# Shaping a nanobody against CbpM

A tryptophan, with its broad aromatic face, stands out on one strand of the chaperone modulator CbpM from Marinicella sediminis. The surrounding site combines helices, loops and strands, and mixes acidic side chains with nonpolar ones. The binder is a 126-residue nanobody, whose three variable loops, CDR1 to CDR3, sit on a conserved framework.

Target sequence: MPAMIKFTYSLTQLYQTTHLSSGFIEKCVEYGILDPLVSQSGDWLFEVDQLIRLKKAARLRDDLDLNWNGLALAIDLIDEVEQLRNENRIIKSRLKRFL

Starting nanobody: QVQLQESGGGLVQAGGSLTLSCAVSGLTDSINAYGWFRQAPGKEREFVAAILGLTGRTYYTDSVKGRFTISRDNAKNTVFLQMNSLKPEDTAVYYCAARRGFSLPGGFPAEKFDYWGQGTQVTVSS

This is the structural model for those sequences.
């Protein structure tokens, strides 16, 4: 048994929090937009970052009417850009020490 | 009707490896997921791994991540569980299972799986 339980949401809690249909959430998992943990009993457990990704995906679908593959690609690209921008900011901060 | 037959179980030393196979026969066109579950003596059956029929995405319980790999050979209708770095805690009867339908009920709870194999014993000695 793990000594510590991460803060997670069940599928029901995710629905209650976002009011997105279980069908939409399940498709997000199927296409890799969401990547939940799975308990010993087989239930999905969603960490907070997955809730954030779900909300981003819902907005993009509503705004852009993307198909599932397009939605998955868009979310991955947005997250990669955010990651690269953060890394760039850190590298630039470190370089200022030598200039 | 779908029939599942596990094979490949046995005795293995801790740290060793073992490959389980699940031969699938019958009408498989509506199967949306295959899974491996295990049951140690005196314990409830627990989820080990699953593979989705549509996308082939895989899922694992935390205690086996990085050590076990589920895969599927569609041409031969066979599901595999590659088990590496085995521990005594992995000792159990392993069951192959299949689920019909096209909707996921929040994961892979055992009560949602429609077809089950007979099980194959895996024993990991220290």
């Amino acid at each position: 048994m793990p000594a510590m339980i991460k803060f997670t949401y069940s599928l029901t809690q995710l629905y209650q929090t976002t009011h997105l249909s279980s069908g939409f959430i399940e498709k997000c998992v199927e296409y890799g937009i969401l990547d939940p943990l799975v308990s010993q009993s087989g239930d999905w457990l969603f960490e907070v970052d997955q809730l954030i990704r779900l909300k981003k995906a819902a907005r993009l679908r509503d705004d852009l009417d993307l198909n599932w593959n397009g939605l998955a690609l868009a979310i991955d690209l947005i997250d990669e850009v955010e990651q690269l921008r953060n890394e760039n900011r850190i590298i630039k901060s470190r370089l200022k020490r030598f200039l | 009707q779908v029939q599942l037959q596990e094979s490949g179980g046995g005795l293995v030393q801790a740290g060793g490896s073992l490959t389980l196979s699940c031969a699938v026969s019958g009408l498989t066109d509506s199967i949306n997921a295959y899974g491996w579950f295990r049951q140690a003596p005196g314990k409830e059956r627990e989820f080990v791994a699953a593979i989705l029929g549509l996308t082939g995405r895989t899922y694992y319980t935390d205690s086996v991540k990085g050590r076990f790999t589920i895969s599927r050979d569609n041409a031969k209708n066979t599901v595999f569980l590659q088990m590496n770095s085995l521990k005594p805690e992995d000792t159990a009867v392993y069951y192959c299972a299949a689920r019909r339908g096209f909707s996921l009920p929040g994961g892979f709870p055992a009560e949602k799986f429609d077809y089950w194999g007979q099980g194959t014993q895996v024993t990991v000695s220290s």

All structures here are models, and their implications for binding are computed estimates that no experiment has checked. Residues are numbered sequentially along each chain, without an antibody numbering scheme. Each step makes one or more substitutions in the incumbent, the best design so far, and compares the variant with it.

## CDR3 and the target's helical edge

Swapped into the starting nanobody, L104I+G107R is predicted to impair binding. Both substitutions lie in CDR3: one moves a branch closer to the backbone, and the other adds a long, positive side chain. Neither design settles into a reliable position on the target, so contacts cannot explain the difference. The starting design stays.

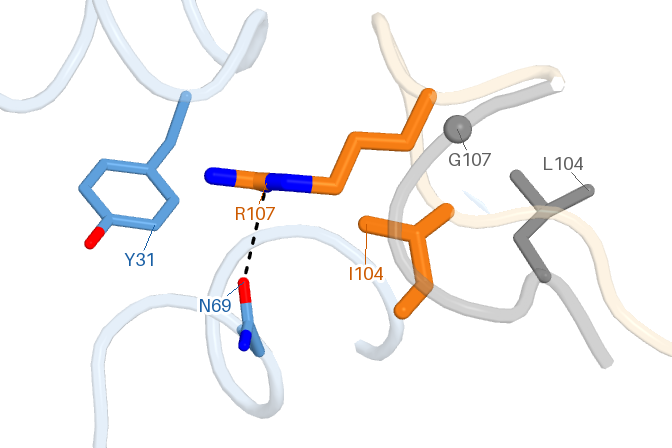
L104I+G107R near target Y31 and N69, with the old binder laid onto the new pose; old side chains are gray, new ones orange and target residues blue. Only one of the repeated predictions is pictured each time, with dashes for its possible hydrogen bonds; the description keeps to bonds found in a majority of the models.

When L104G is introduced into the incumbent, predicted binding is improved. The model now places the nanobody with some confidence, and G104 grazes target E26 on a helix. Glycine has no side chain and can adopt backbone angles unfavorable to other residues, so it may let CDR3 approach where leucine could not. L104G is carried forward.

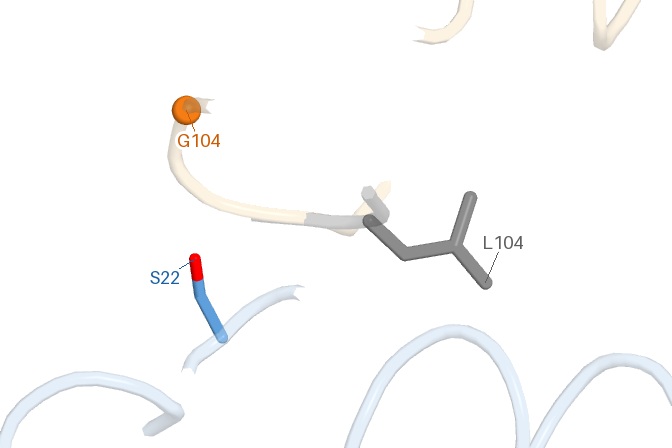
L104G near target S22, with the old binder laid onto the new pose.

## CDR2 and CDR3 side by side

The Y59E+G106N variant is built from the incumbent and is predicted to be a much weaker binder. Before the change, Y59 in CDR2 rests against target P36 and V38, while G106 in CDR3 brushes target L11, E26 and W44. Afterward, the placement is uncertain. Glutamate brings a negative charge to a nonpolar patch beside target D35, and asparagine may crowd CDR3. Either could be responsible, and both are discarded.

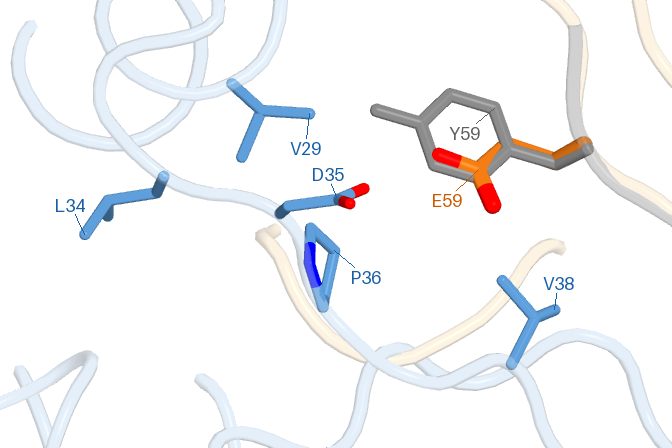
Y59E among target V29, L34, D35, P36 and V38, with the variant laid onto the earlier pose.

Versus the incumbent, Y59S+G104R is probably the weaker binder. Serine removes the ring lying on target P36 and V38, and arginine adds bulk where G104 skims target E26. Although arginine could in principle pair with that glutamate, the model finds no dependable arrangement. The effects cannot be separated, and the incumbent stays.

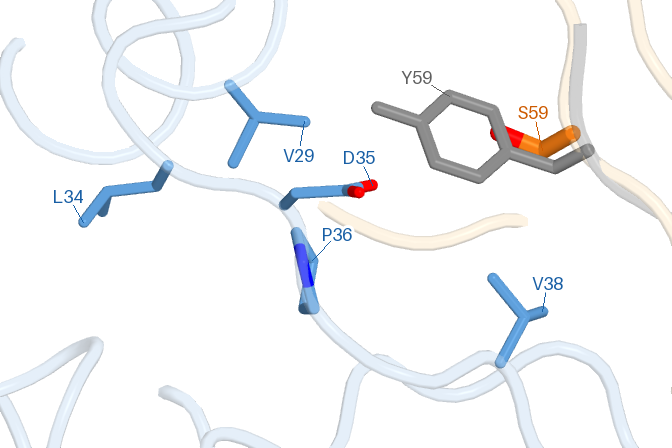
Y59S beside target V29, L34, D35, P36 and V38.

When S103G is introduced into the incumbent, modeled binding improves. Neither serine nor glycine at this CDR3 position makes steady contact with the target. The new contacts appear in CDR2, where T55 hydrogen-bonds to target E30 through both backbone and side chain. A more pliable CDR3 may let the whole nanobody settle differently. S103G is kept.

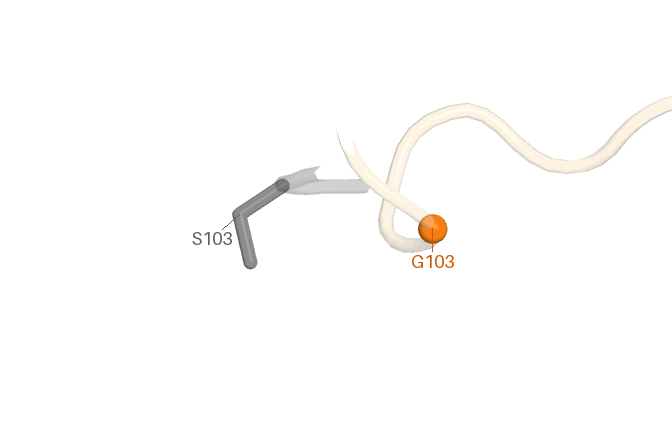
S103G, with the old binder laid onto the new pose and no target residue close enough to draw.

Swapped into the incumbent, R57N+P105S+F113Y boosts predicted binding. In CDR2, R57 lies against target G32 and forms a salt bridge with target D35, whereas N57 only grazes them. In CDR3, P105 rests on target S22 and E26, whereas S105 hydrogen-bonds to E26 through its backbone. This suits the chemistry, since serine has the backbone NH that proline lacks. Position 113, also in CDR3, makes no steady contact with either ring.

Elsewhere, binder Y59 gains a hydrogen bond to target D35, and binder F102 settles against target E26 and E30. Framework F47 loses its backbone bond with target Q40, and binder L52 and L54 lose contacts with target E30. No single substitution can take the credit, and all three go forward.

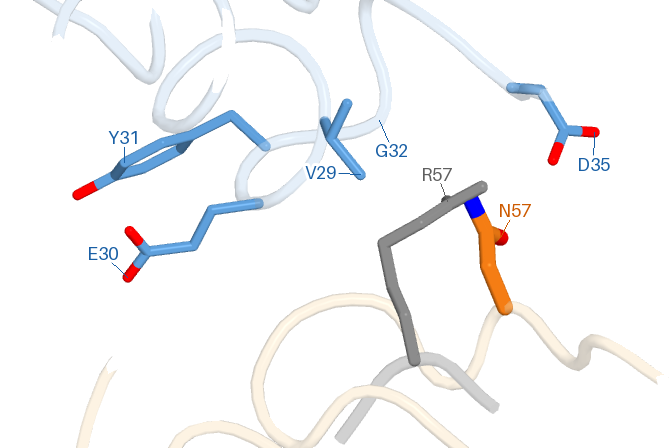
R57N beside target V29, E30, Y31, G32 and D35.

## CDR1 and the flanks of CDR3

When D29S is introduced into the incumbent, predicted binding is weakened. This CDR1 position has no steady target contact before or after, so the contacts leave the result unexplained. The nanobody keeps D29.

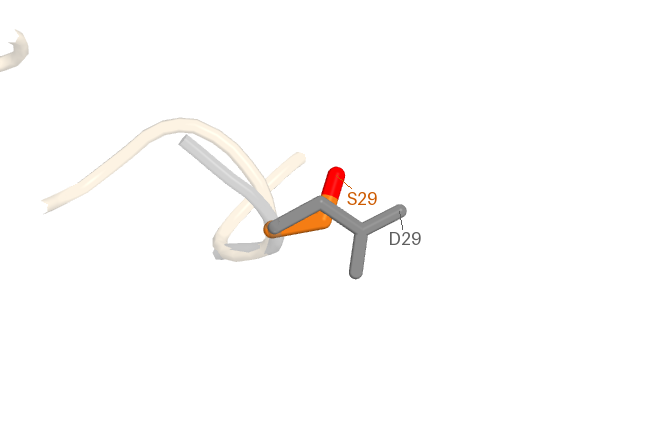
D29S, with no target residue near enough to show.

The G101D+P109G variant, built from the incumbent, is computed to be the stronger binder. Both positions are in CDR3. Position 101 makes no steady contact in either form, while G109 brushes target S41 as well as the G42 that proline reaches. Binder G104 gains a backbone hydrogen bond to target S22, and binder G106 trades its backbone bond with target W44 for one to target E26. The loop appears to shift toward the helix, though which substitution drives this is unknown. Both are retained.

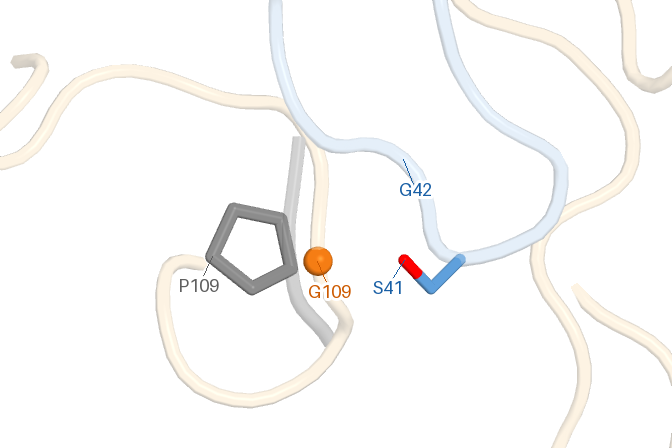
P109G next to target S41 and G42.

Versus the incumbent, R100V is probably an equally good binder. Neither side chain at this CDR3 position engages the target steadily. Nearby F102 of the binder loses contact with target E30, at no evident cost. The incumbent keeps R100.

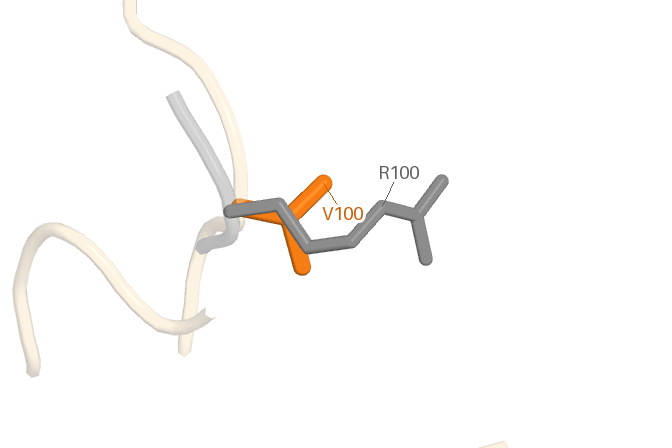
R100V, with no target residue within drawing distance.

## The surface from V29 to V38 and its neighbors

When L52A+G103D+G104D is introduced into the incumbent, predicted binding declines sharply. Shortening L52 in CDR2 removes its contact with target V29. In CDR3, position 103 still grazes target E26, and position 104 keeps its backbone bonds to target S22 and E26, but both now carry negative charge near that glutamate. Binder Y59 also loses its bond to target D35. Lost nonpolar contact and charge repulsion plausibly outweigh new backbone bonds from binder F47 to target Q40 and binder G109 to target G42. The variant is dropped.

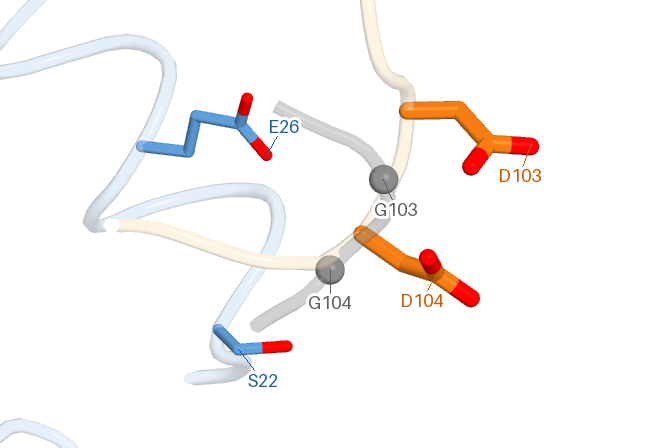
G103D and G104D near target S22 and E26.

Swapped into the incumbent, L54Y+Y59V is expected to impair binding severely. In CDR2, L54 lies against target E30 and Y31, while Y59 covers target P36 and V38 and hydrogen-bonds to target D35. The variant has no trustworthy placement. Valine supplies neither tyrosine's reach nor its hydroxyl, although the larger residue at 54 may also contribute. Neither substitution is kept.

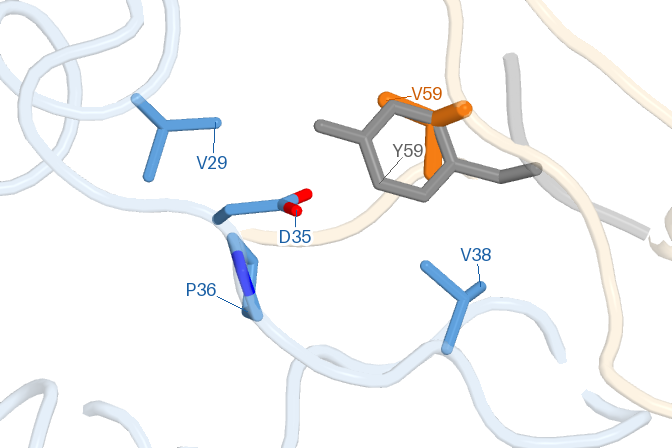
Y59V beside target V29, D35, P36 and V38.

When G53V+R99L is introduced into the incumbent, computed binding is improved. Neither position 53 in CDR2 nor position 99 in CDR3 makes steady target contact, before or after. However, binder F47 moves from target V38 to S41, and binder F108 comes to rest on target G42. The new nonpolar side chains may support the loops from within, an indirect effect that cannot be assigned to either alone. Both are carried forward.

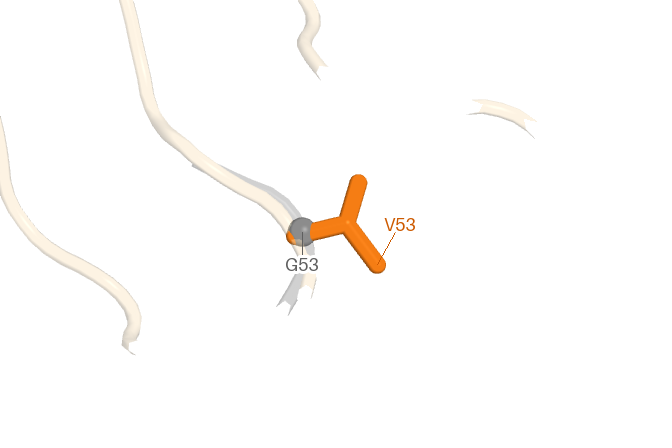
G53V, with no target residue close enough to appear.

## The G42 loop and Y31

The G107L variant, built from the incumbent, is predicted to be a far weaker binder. G107 in CDR3 lightly touches target G42 and W44, and with leucine the model no longer positions the nanobody reliably. A nonpolar side chain might seem suited to a tryptophan, but there is probably too little room for one this large. G107 stays.

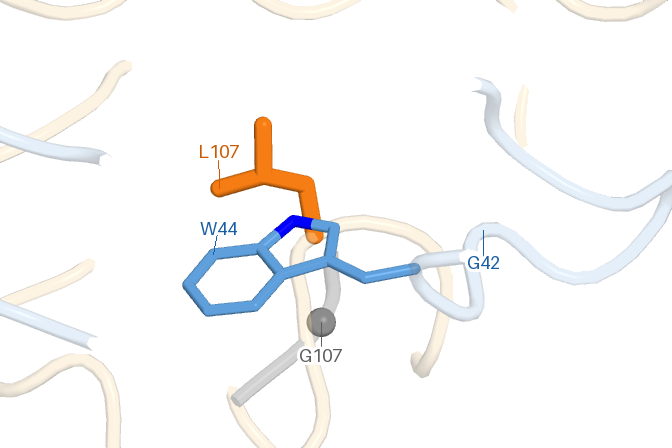
G107L near target G42 and W44, with the variant laid onto the earlier pose.

Versus the incumbent, L54F is probably just as good a binder. Leucine and phenylalanine both lie against target Y31, suggesting that this CDR2 position accepts either nonpolar shape and gains nothing from a ring. L54 is retained.

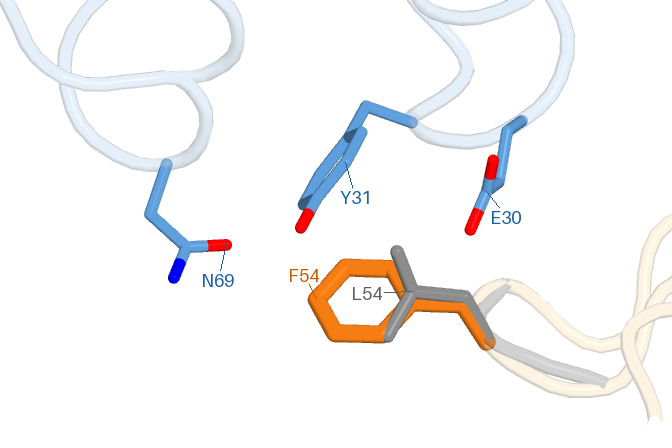
L54F beside target E30, Y31 and N69.

When G107S is introduced into the incumbent, modeled binding holds steady. Where glycine only brushes target G42 and W44, serine hydrogen-bonds to the G42 backbone and both touches and hydrogen-bonds to target D43. Binder G106 regains its backbone bond with target W44 but loses the one to E26. Binder G104 loses its bond to target S22, and binder F108 its packing against target G42. A small polar residue evidently fits, with gains and losses seeming to cancel. The incumbent is unchanged.

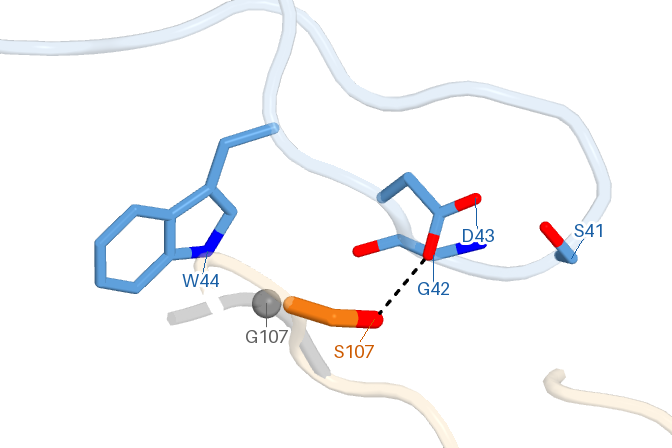
G107S among target S41, G42, D43 and W44.

## Around D35 and E26

Swapped into the incumbent, L54I+Y59S+S105I greatly impairs predicted binding. I54 preserves the contact with target Y31, and I105 preserves the backbone bond to target E26. S59 still reaches target V38 but loses P36 and the hydrogen bond to D35. Framework E46 gains contact and a hydrogen bond with target Q40, binder F47 slips from target S41 to V38, and binder F108 leaves target G42. Losing the tyrosine is a likely cause, though it is not isolated. The variant is set aside.

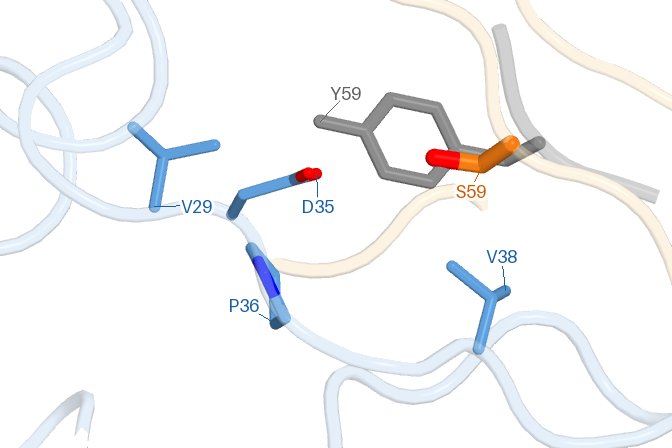
Y59S near target V29, D35, P36 and V38.

When G103P is introduced into the incumbent, expected binding is weakened. Both residues merely skim target E26, so the difference probably comes from proline constraining the CDR3 backbone. Binder F47 shifts from target S41 to V38 and binder F108 loses target G42, while binder L54 gains target E30. G103 stays.

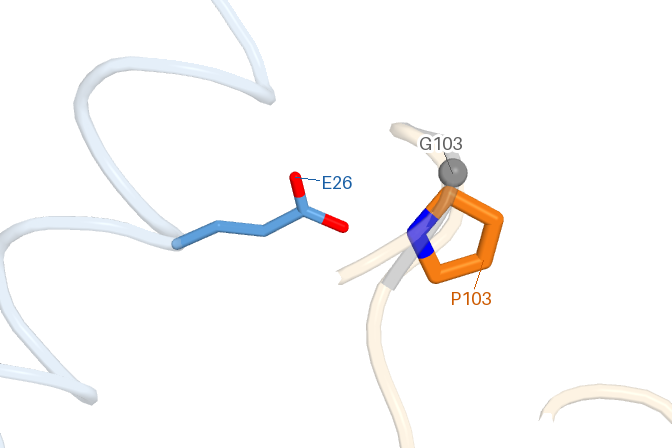
G103P beside target E26.

The G104E+G109S variant, built from the incumbent, is modeled as the weaker binder. E104 gives up glycine's backbone bonds to target S22 and E26, only grazing them and target L11, and brings a like charge toward E26. S109 adds a light touch on target D43 to those on S41 and G42. Target E30 loses binder F102 and gains binder L54. The disruption at 104 is the more apparent explanation, but neither substitution is tested alone, and neither is kept.

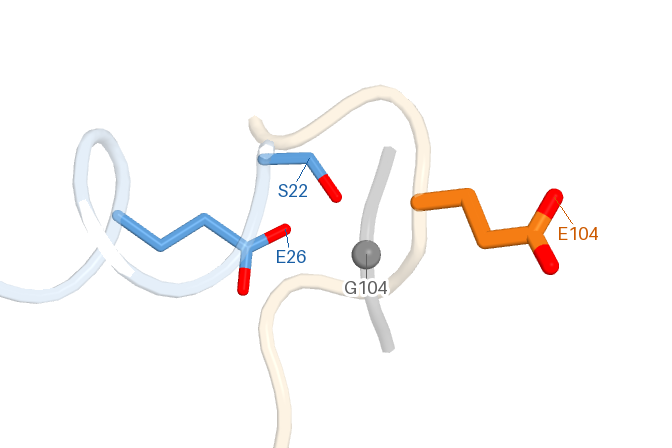
G104E near target S22 and E26.

Versus the incumbent, G104F is probably a much weaker binder. Phenylalanine only brushes target L11, S22 and E26, and the backbone bonds from position 104 disappear, along with that from binder S105 to target E26. Binder F47 moves from target S41 to V38, and binder L54 gains target E30. Because this side chain is uncharged, bulk or backbone geometry appears sufficient to disturb the loop. G104 is retained.

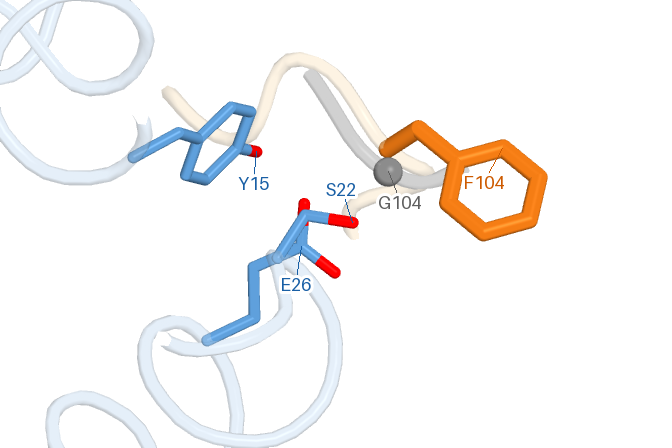
G104F among target Y15, S22 and E26.

## What the target asks of a binder

The best design overall carries G53V+R57N+R99L+G101D+S103G+L104G+P105S+P109G+F113Y. It is predicted to bind far better than the starting nanobody, and its interface is modeled with confidence.

Final nanobody: QVQLQESGGGLVQAGGSLTLSCAVSGLTDSINAYGWFRQAPGKEREFVAAILVLTGNTYYTDSVKGRFTISRDNAKNTVFLQMNSLKPEDTAVYYCAALRDFGGSGGFGAEKYDYWGQGTQVTVSS

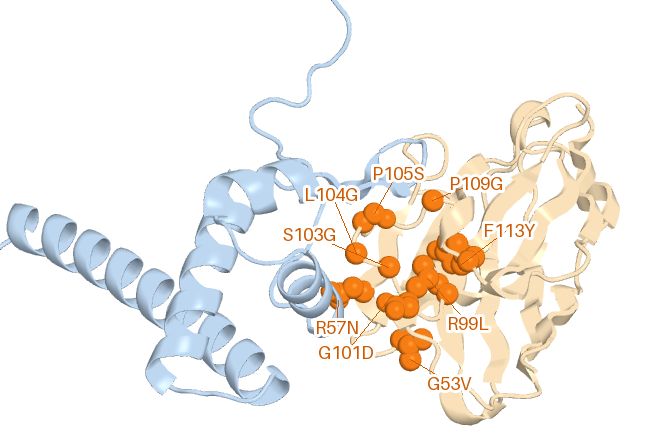
The final complex, with the target pale blue, the binder pale orange and side chains that differ from the start shown as orange spheres.

The predictions favor a CDR3 that presents its backbone to the target's helix. Binder G104, S105 and G106 all hydrogen-bond to target E26 this way, and G104 also bonds to target S22. Glycine is preferred at binder positions 103 and 104, and position 107 accepts glycine or serine. Aromatic residues flank this stretch: binder F102 lies against target E26, E30 and W44, while binder F108 covers target V38, G42 and W44 and shares a backbone bond with G42. Framework F47 adds contact with target S41 and G42. These phenylalanines are never varied, so their value is inferred from the models alone.

In CDR2, the predictions favor tyrosine at 59, whose ring covers target P36 and V38 while it hydrogen-bonds to D35. Every variant lacking it fares worse, though each also carries other substitutions. Binder L52 supplies nonpolar contact with target V29, and leucine or phenylalanine at 54 meets target Y31, as does binder T55.

The models argue against side chains at binder position 104, bulk at 107, proline at 103 and the replacement of D29 with serine. Added negative charge near target E26 also calls for caution, although the final design accommodates D101 close to it.